# A helical minibinder against a Lactiplantibacillus bacteriocin immunity protein

The starting design is a 94-residue minibinder that lays two helices against a bacteriocin immunity protein from Lactiplantibacillus. All structures and outcomes here are computed predictions, untested by experiment.

Target sequence: MLKDPKAETLLTQLSAVYGDSEVQQYPDLQAQILSYATQLQKDENYQLVATQVNRYLSRFTLAHKLAVPATVTKLFQATTNTAKAYEGVATATFLSQVWF

Starting design: NSNEENIEEFIDIIRENIRELFESLKKLESLIESDDKEGAKEILAGIASKLENAEELLDALEAVSPKSAKEIKKLRRALQKIKKMLEKLIEMLN

Modelled complex:
Amino acid sequence: MLKDPKAETLLTQLSAVYGDSEVQQYPDLQAQILSYATQLQKDENYQLVATQVNRYLSRFTLAHKLAVPATVTKLFQATTNTAKAYEGVATATFLSQVWF
Amino acid sequence: NSNEENIEEFIDIIRENIRELFESLKKLESLIESDDKEGAKEILAGIASKLENAEELLDALEAVSPKSAKEIKKLRRALQKIKKMLEKLIEMLN
């Protein structure tokens, strides 16, 4: 159980994608989601992980012409809102990463 | 009806990206006014990438959901406004 509620929520959403039977046909997506979940459990850097997830899922959904499992779209939407909160406190060197 | 739910969620994603772009333009303007040219150039690169991504998502949405044409038109107008604001801010950097 993670100490940050936002990190726990993101971990729950990552787990939902990983366990989704429709996602099993995308082994590269599954592997990447597991990597994000592992990173989040290790250092709880919620804002960085959410930004990376959002960027990855943007490319994934475009590559599949928006025809992706609903769990993927929900995670994509959830991490889009997260980028806004991070923007308020990010350093100048991090800003180009946070935007995408 | 998971396809319809996905379409509405993609529309919401594009709306949020547009909102973030407007907030980023305000940050860019502030950096220009304080004569922070290096900070302004870093934000500018991020804005350009977000614009490209939002346009790609919008193009993909138009291809898969023609019944969303009215909302897509609104989103394109918002992106056009962002592009005009960006052009003016780039001129202020020079």
């Amino acid at each position: 159980m993670l100490k940050d509620p936002k990190a726990e929520t993101l971990l729950t959403q990552l787990s939902a994608v990983y366990g989704d039977s429709e996602v099993q046909q995308y082994p590269d997506l599954q592997a990447q989601i597991l990597s994000y979940a592992t990173q989040l459990q290790k250092d709880e850097n919620y804002q960085l992980v959410a930004t990376q997830v959002n960027r990855y899922l943007s490319r994934f959904t475009l590559a599949h012409k928006l025809a992706v499992p609903a769990t993927v779209t929900k995670l994509f939407q959830a991490t889009t809102n997260t980028a806004k909160a991070y923007e308020g406190v990010a350093t100048a060197t991090f800003l180009s990463q946070v935007w995408f | 009806n998971s396809n319809e739910e996905n379409i509405e969620e993609f529309i919401d994603i594009i709306r949020e990206n547009i909102r973030e772009l407007f907030e980023s333009l305000k940050k860019l303007e502030s950096l220009i006014e304080s004569d922070d040219k290096e900070g302004a150039k870093e934000i500018l690169a991020g804005i350009a990438s977000k614009l490209e991504n939002a346009e790609e998502l919008l193009d993909a949405l138009e291809a898969v959901s023609p019944k969303s044409a009215k909302e897509i038109k609104k989103l394109r107008r918002a992106l056009q406004k962002i592009k005009k604001m960006l052009e003016k801010l780039i001129e202020m950097l020079n």

On binder helix 1, Phe10 nestles among target Thr61, Leu66, Thr73 and Phe76, and Ile13 lies against target Phe76 and Gln77. On helix 2, Leu57 meets target Leu62 and Phe76, while Ala60, Leu61 and Val64 gather around Leu66 in a target loop.

Each mutant carries replacements in the binder and is compared with the working design, the best so far.

## Asn6→Asp, Leu61→Ser

This mutant is predicted to engage the target far less strongly than the starting design. Asn6 hydrogen-bonds to target Thr73 and the Val68 backbone, and Leu61 touches target Leu66. The mutant has no reliable placement, possibly because aspartate lacks the amide's hydrogen-bond donor and serine offers little nonpolar surface.

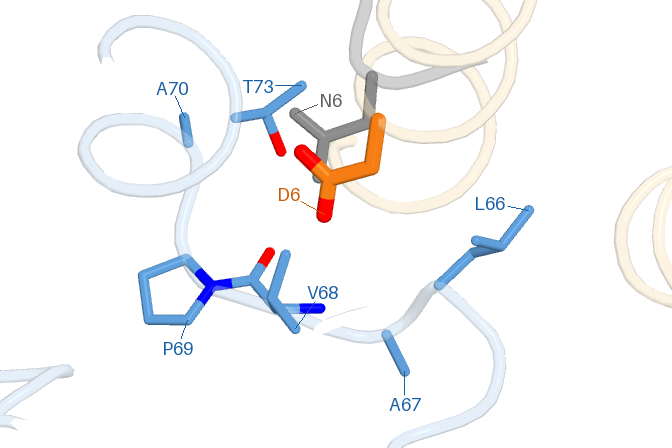
Asn6→Asp overlaid on the earlier pose, with the old side chain gray, the new one orange, and target residues including Val68 and Thr73 blue. Throughout, dashed lines are the polar contacts of just the one model drawn; the text follows the consensus of the predictions, so the two can differ.

## Phe10→Leu, Asn53→Ser, Ala60→Leu

Predicted affinity declines steeply, and no dependable complex emerges. Leucine may underfill Phe10's site, serine may not reach target Ser58 as Asn53's hydrogen bond does, and Leu60 may crowd target Leu66. These effects cannot be separated.

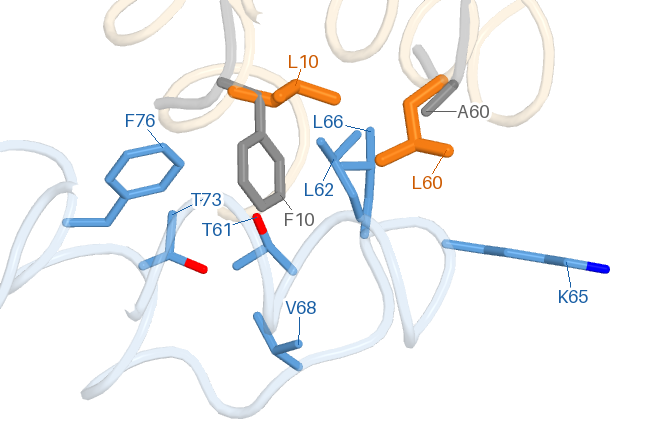
Phe10→Leu and Ala60→Leu on the earlier pose, beside target Thr61, Leu66 and Phe76.

## Glu16→Asp, Asn17→Gln, Glu56→Leu

Modelling places this mutant far below the working design. Originally Glu16 rests on target Thr80 and Asn81, Asn17 grazes target Thr80, and Glu56 lies against target Leu62. The mutant's position is uncertain, so contacts cannot explain the loss.

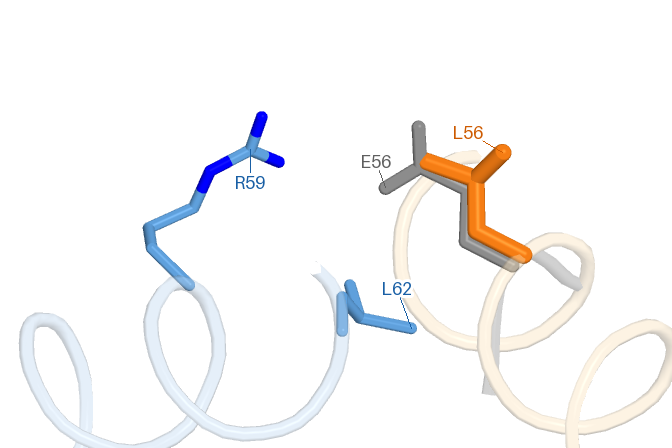
Glu56→Leu on the earlier pose, near target Arg59 and Leu62.

## Phe10→Met, Glu16→Lys

For predicted binding, this pair is strongly detrimental, leaving no trustworthy pose. Methionine puts a flexible chain where a rigid ring meets target Leu66 and Phe76, and lysine brings positive charge near target Lys84. Either could contribute.

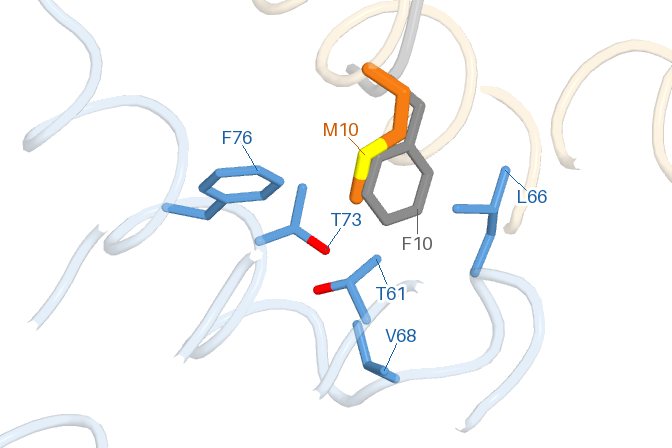
Phe10→Met among target Thr61, Leu66, Thr73 and Phe76.

## Asn17→His, Leu51→Asn, Ala60→Gly

This mutant is dropped, as it is expected to bind far worse. No placement is convincing. Asn17 only brushes the target, but glycine removes the methyl group that meets target Leu66. Leu51 has no lasting target contact, so a polar residue there may instead unsettle the binder's fold.

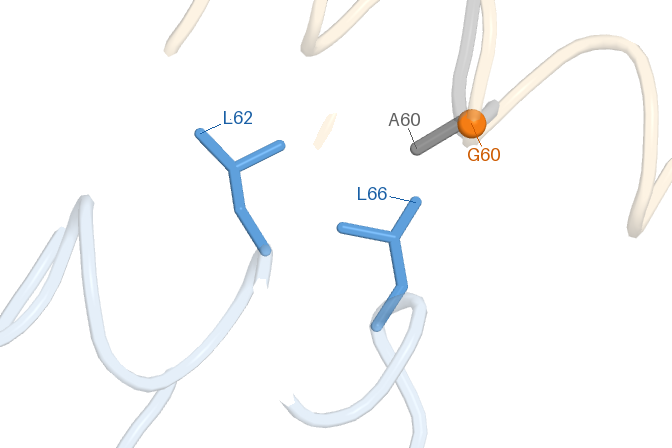
Ala60→Gly on the earlier pose, beside target Leu62 and Leu66.

## Phe10→Tyr, Ile13→Val, Asn53→Leu

The modelled mutant engages the target less strongly than the working design. In a shifted pose, Tyr10 keeps the ring's contacts and adds hydrogen bonds to target Thr73 and the Leu66 backbone. Val13 still meets target Phe76 and Gln77, and Leu53 touches target Ser58 without the old hydrogen bond. New hydrogen bonds need not bring a net gain, since polar groups must shed water to form them.

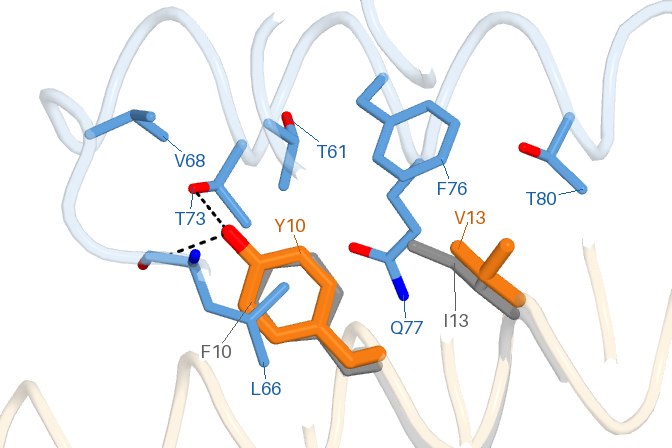
Phe10→Tyr and Ile13→Val near target Leu66, Thr73 and Phe76, with the old binder laid onto the new pose.

## Glu16→Ile, Asn53→Leu

Predicted affinity improves, and this mutant becomes the working design. The binder shifts, with Ile16 resting on target Thr80 where glutamate also reached Asn81. Leu53 again trades a hydrogen bond for packing against target Ser58. Isoleucine plausibly suits threonine's methyl group, though neither replacement is tested alone.

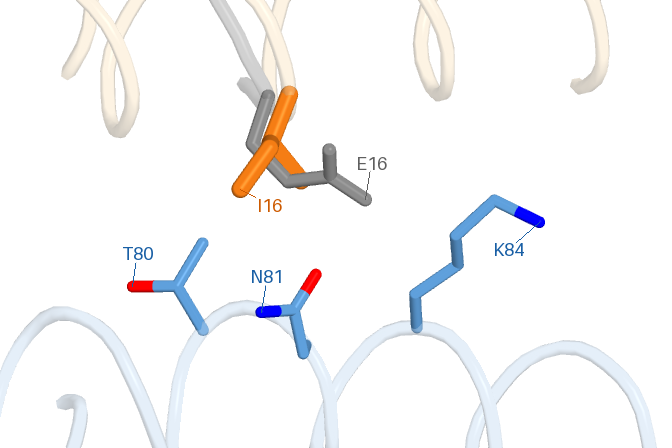
Glu16→Ile beside target Thr80, Asn81 and Lys84.

## Glu9→Gln, Glu56→Phe

The computation puts this pair far below the new working design, without a credible pose. Glu9 lies against target Thr73 and Glu56 against target Leu62. Both hydrophobic replacements at position 56 accompany large losses, hinting that this site prefers a polar tip.

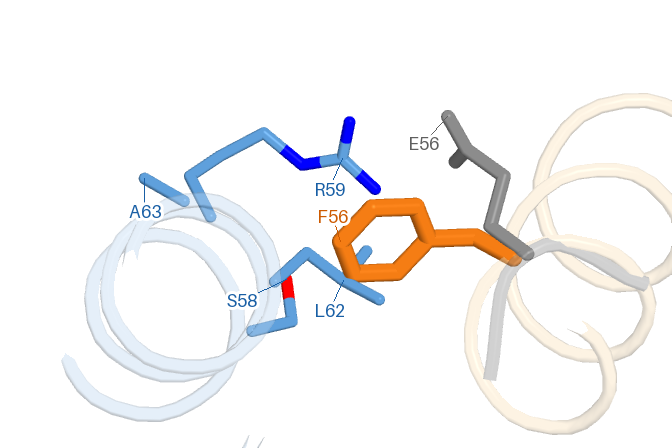
Glu56→Phe on the earlier pose, near target Ser58, Arg59 and Leu62.

## Glu20→Lys, Ala60→Asn

These replacements are predicted to be highly detrimental to binding. One reverses a charge at the fringe of target Thr80, and the other puts an amide beside target Leu66. The mutant cannot be placed reliably, leaving the cause open.

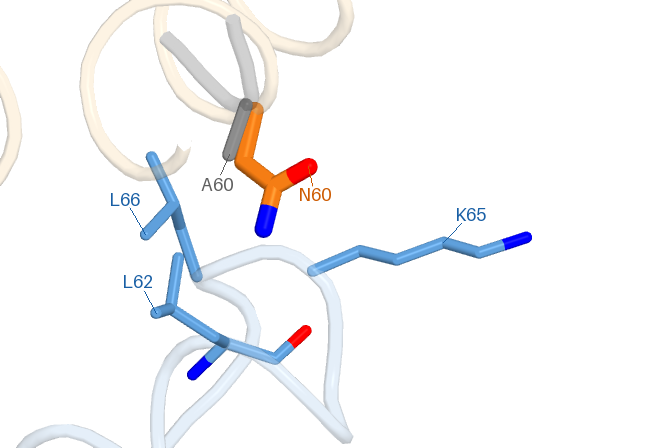
Ala60→Asn on the earlier pose, near target Leu62, Lys65 and Leu66.

## Lys27→Gln, Gly39→Glu, Leu57→Arg

This mutant is discarded, with far worse predicted binding. Positions 27 and 39 make no stable target contact before or after. Arg57 keeps leucine's contacts with target Leu62 and Phe76 and adds hydrogen bonds to target Ser58 and Thr61, but the binder moves and its Leu53 leaves target Ser58. Placing a charge between nonpolar side chains is a likely cost.

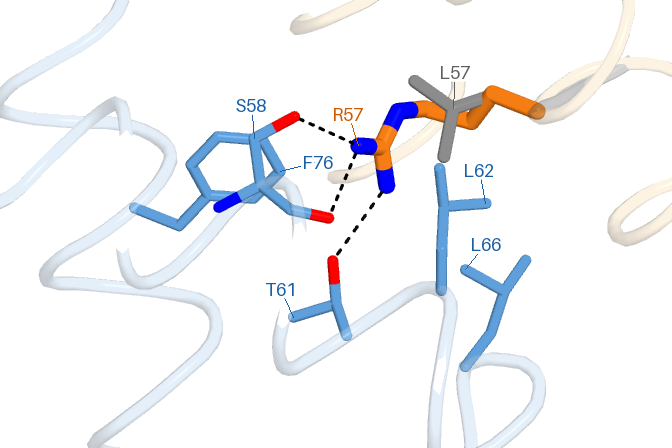
Leu57→Arg among target Ser58, Thr61, Leu62 and Phe76, with the old binder laid onto the new pose.

## Ser2→Val, Asn6→Gln, Glu42→Phe

This mutant is predicted to engage the target far more strongly, and all three replacements join the working design. Ser2 and Glu42 had no regular partners, whereas Val2, in the binder's opening loop, meets target Leu66 and Ala67, and Phe42, on helix 2, reaches target Leu95. The longer Gln6 preserves asparagine's hydrogen bonds and also touches target Ala70.

The pose shifts, and binder Glu5 and Glu9 form salt bridges with target Lys74. Broader nonpolar contact and charge pairing probably both help, but no single replacement can be credited.

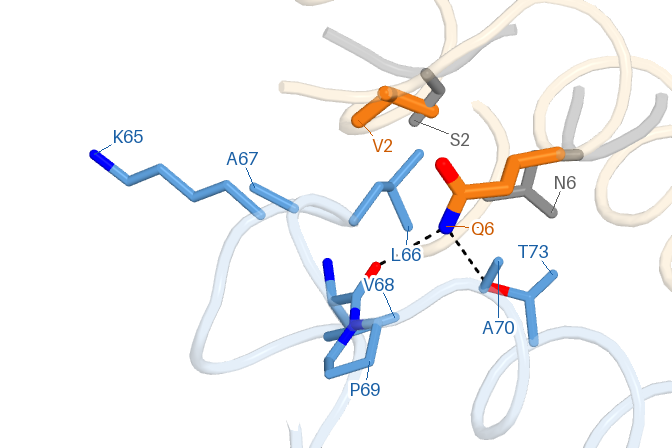
Asn6→Gln and Ser2→Val along target Leu66, Ala67, Val68, Ala70 and Thr73.

## Phe10→Gln, Phe42→Leu, Ala60→Gly

Computed affinity declines from the working design. Gln10 loses target Thr61 and Phe76, Leu42 no longer holds target Leu95, and Gly60 only skims target Leu66, which binder Val2 and Leu61 also release. Although Ile13 gains target Thr80, thinner hydrophobic packing likely explains the decline.

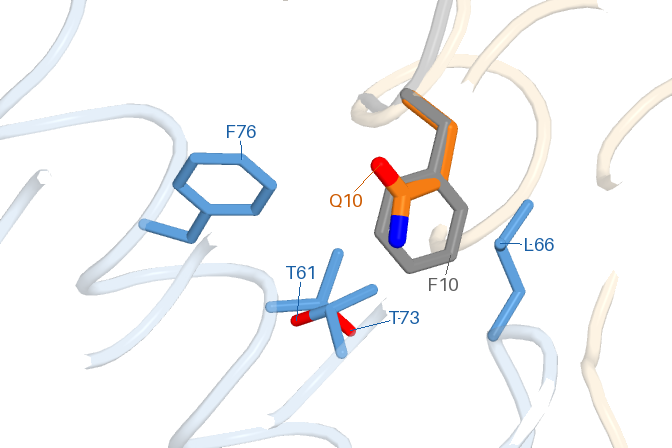
Phe10→Gln near target Thr61, Leu66, Thr73 and Phe76, with the old binder laid onto the new pose.

## Gln6→His, Ile16→Leu

The prediction places this mutant below the working design. In an altered pose, His6 still hydrogen-bonds to target Thr73 but merely touches target Val68, while Leu16 adds target Asn81 to the Thr80 contact. Losing the bond to the loop backbone may be the cost.

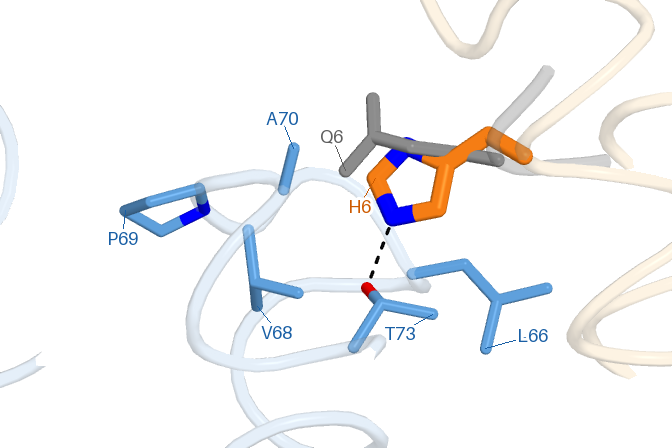
Gln6→His beside target Val68, Ala70 and Thr73.

## Glu9→Gln, Glu38→Ala, Leu61→Ile

For modelled binding, this set is roughly neutral and is not kept. Gln9 gains a hydrogen bond to target Gln77, while the salt bridges to target Lys74 and Gln6's contact with target Ala70 disappear. Ile61 still meets target Leu66, and position 38 stays unengaged. The salt bridges therefore look replaceable.

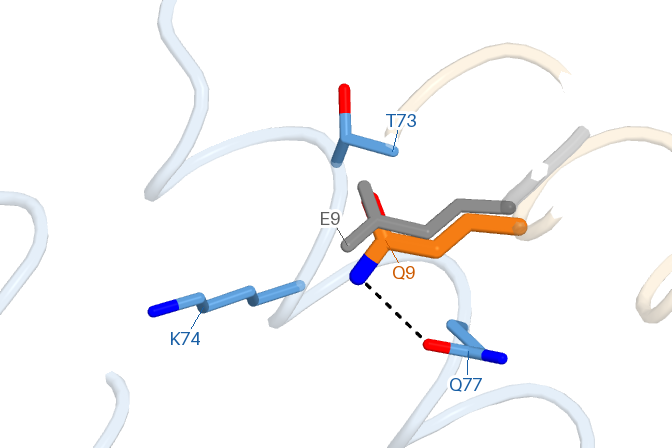
Glu9→Gln beside target Thr73, Lys74 and Gln77.

## Ile13→Leu, Ala45→Glu

This mutant is dropped for much worse expected binding. Leu13 retains target Phe76 and Gln77 and adds Thr80, but binder Leu57 loses target Phe76. Position 45, previously unengaged, now grazes target Phe100. Different branching at position 13 may disturb the packing, though the new charge could also matter.

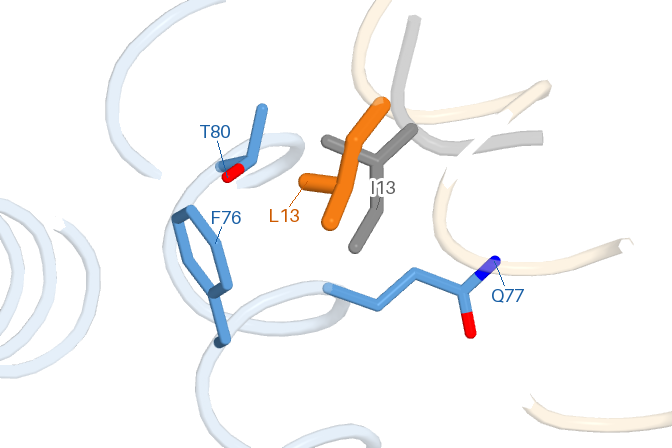
Ile13→Leu against target Phe76, Gln77 and Thr80.

## Ile13→Val, Leu21→Ile, Ala60→Asn

This mutant is predicted to engage the target about as strongly as the working design, which stays unchanged. Val13 keeps target Phe76 and Gln77 and adds Thr80, Asn60 still meets target Leu66, and position 21 remains off the interface. Binder Glu9 also gains packing against target Lys74. Val13 and Asn60 appear tolerable here, so their earlier losses may reflect the accompanying replacements or the different background.

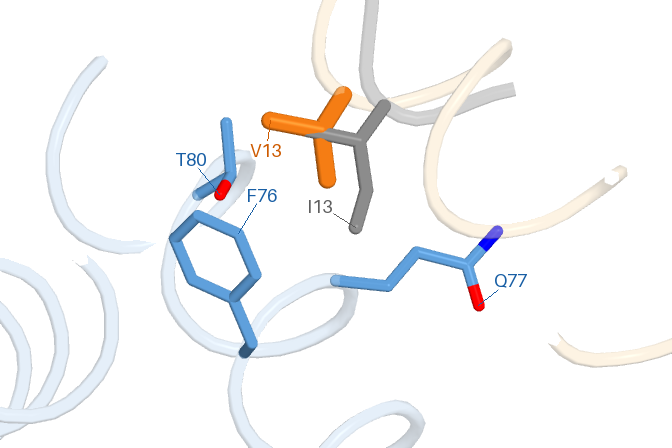
Ile13→Val against target Phe76, Gln77 and Thr80.

## The resulting design

The best design carries Ser2→Val, Asn6→Gln, Glu16→Ile, Glu42→Phe and Asn53→Leu. It is predicted to bind far better than the start, with a confidently modelled interface.

Final sequence: NVNEEQIEEFIDIIRINIRELFESLKKLESLIESDDKEGAKFILAGIASKLELAEELLDALEAVSPKSAKEIKKLRRALQKIKKMLEKLIEMLN

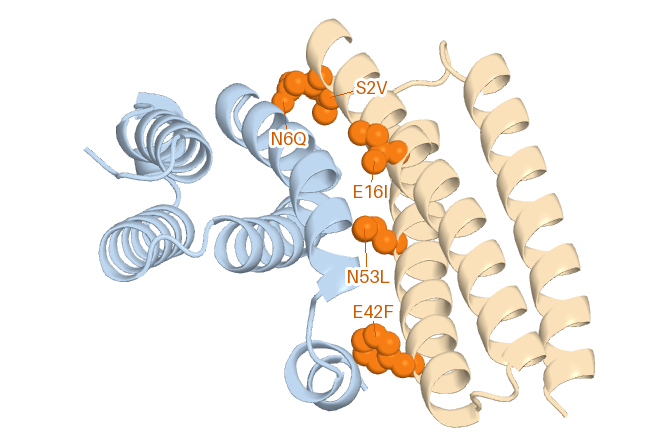
The final complex, with the target pale blue, the binder pale orange, and side chains that differ from the start as orange spheres.

## What this target wants

The predictions favor a hydrophobic centre over target Leu62, Leu66 and Phe76. The binder supplies it with phenylalanine at 10, a β-branched residue at 13 and leucine at 57, supported by Ala60 and an aliphatic residue at 61. Around that centre, they favor glutamine at 6 to bond with target Thr73 and the Val68 backbone, along with nonpolar side chains at 2, 16, 42 and 53. Binder glutamates at 5 and 9 pair with target Lys74 but seem optional.

The predictions argue against replacing binder Phe10, and against arginine at 57, leucine at 13, glycine at 60 or hydrophobic residues at 56. Because every mutant combines replacements, these preferences are inferences, but they suggest that extra hydrogen bonds are not worth disturbing the nonpolar centre.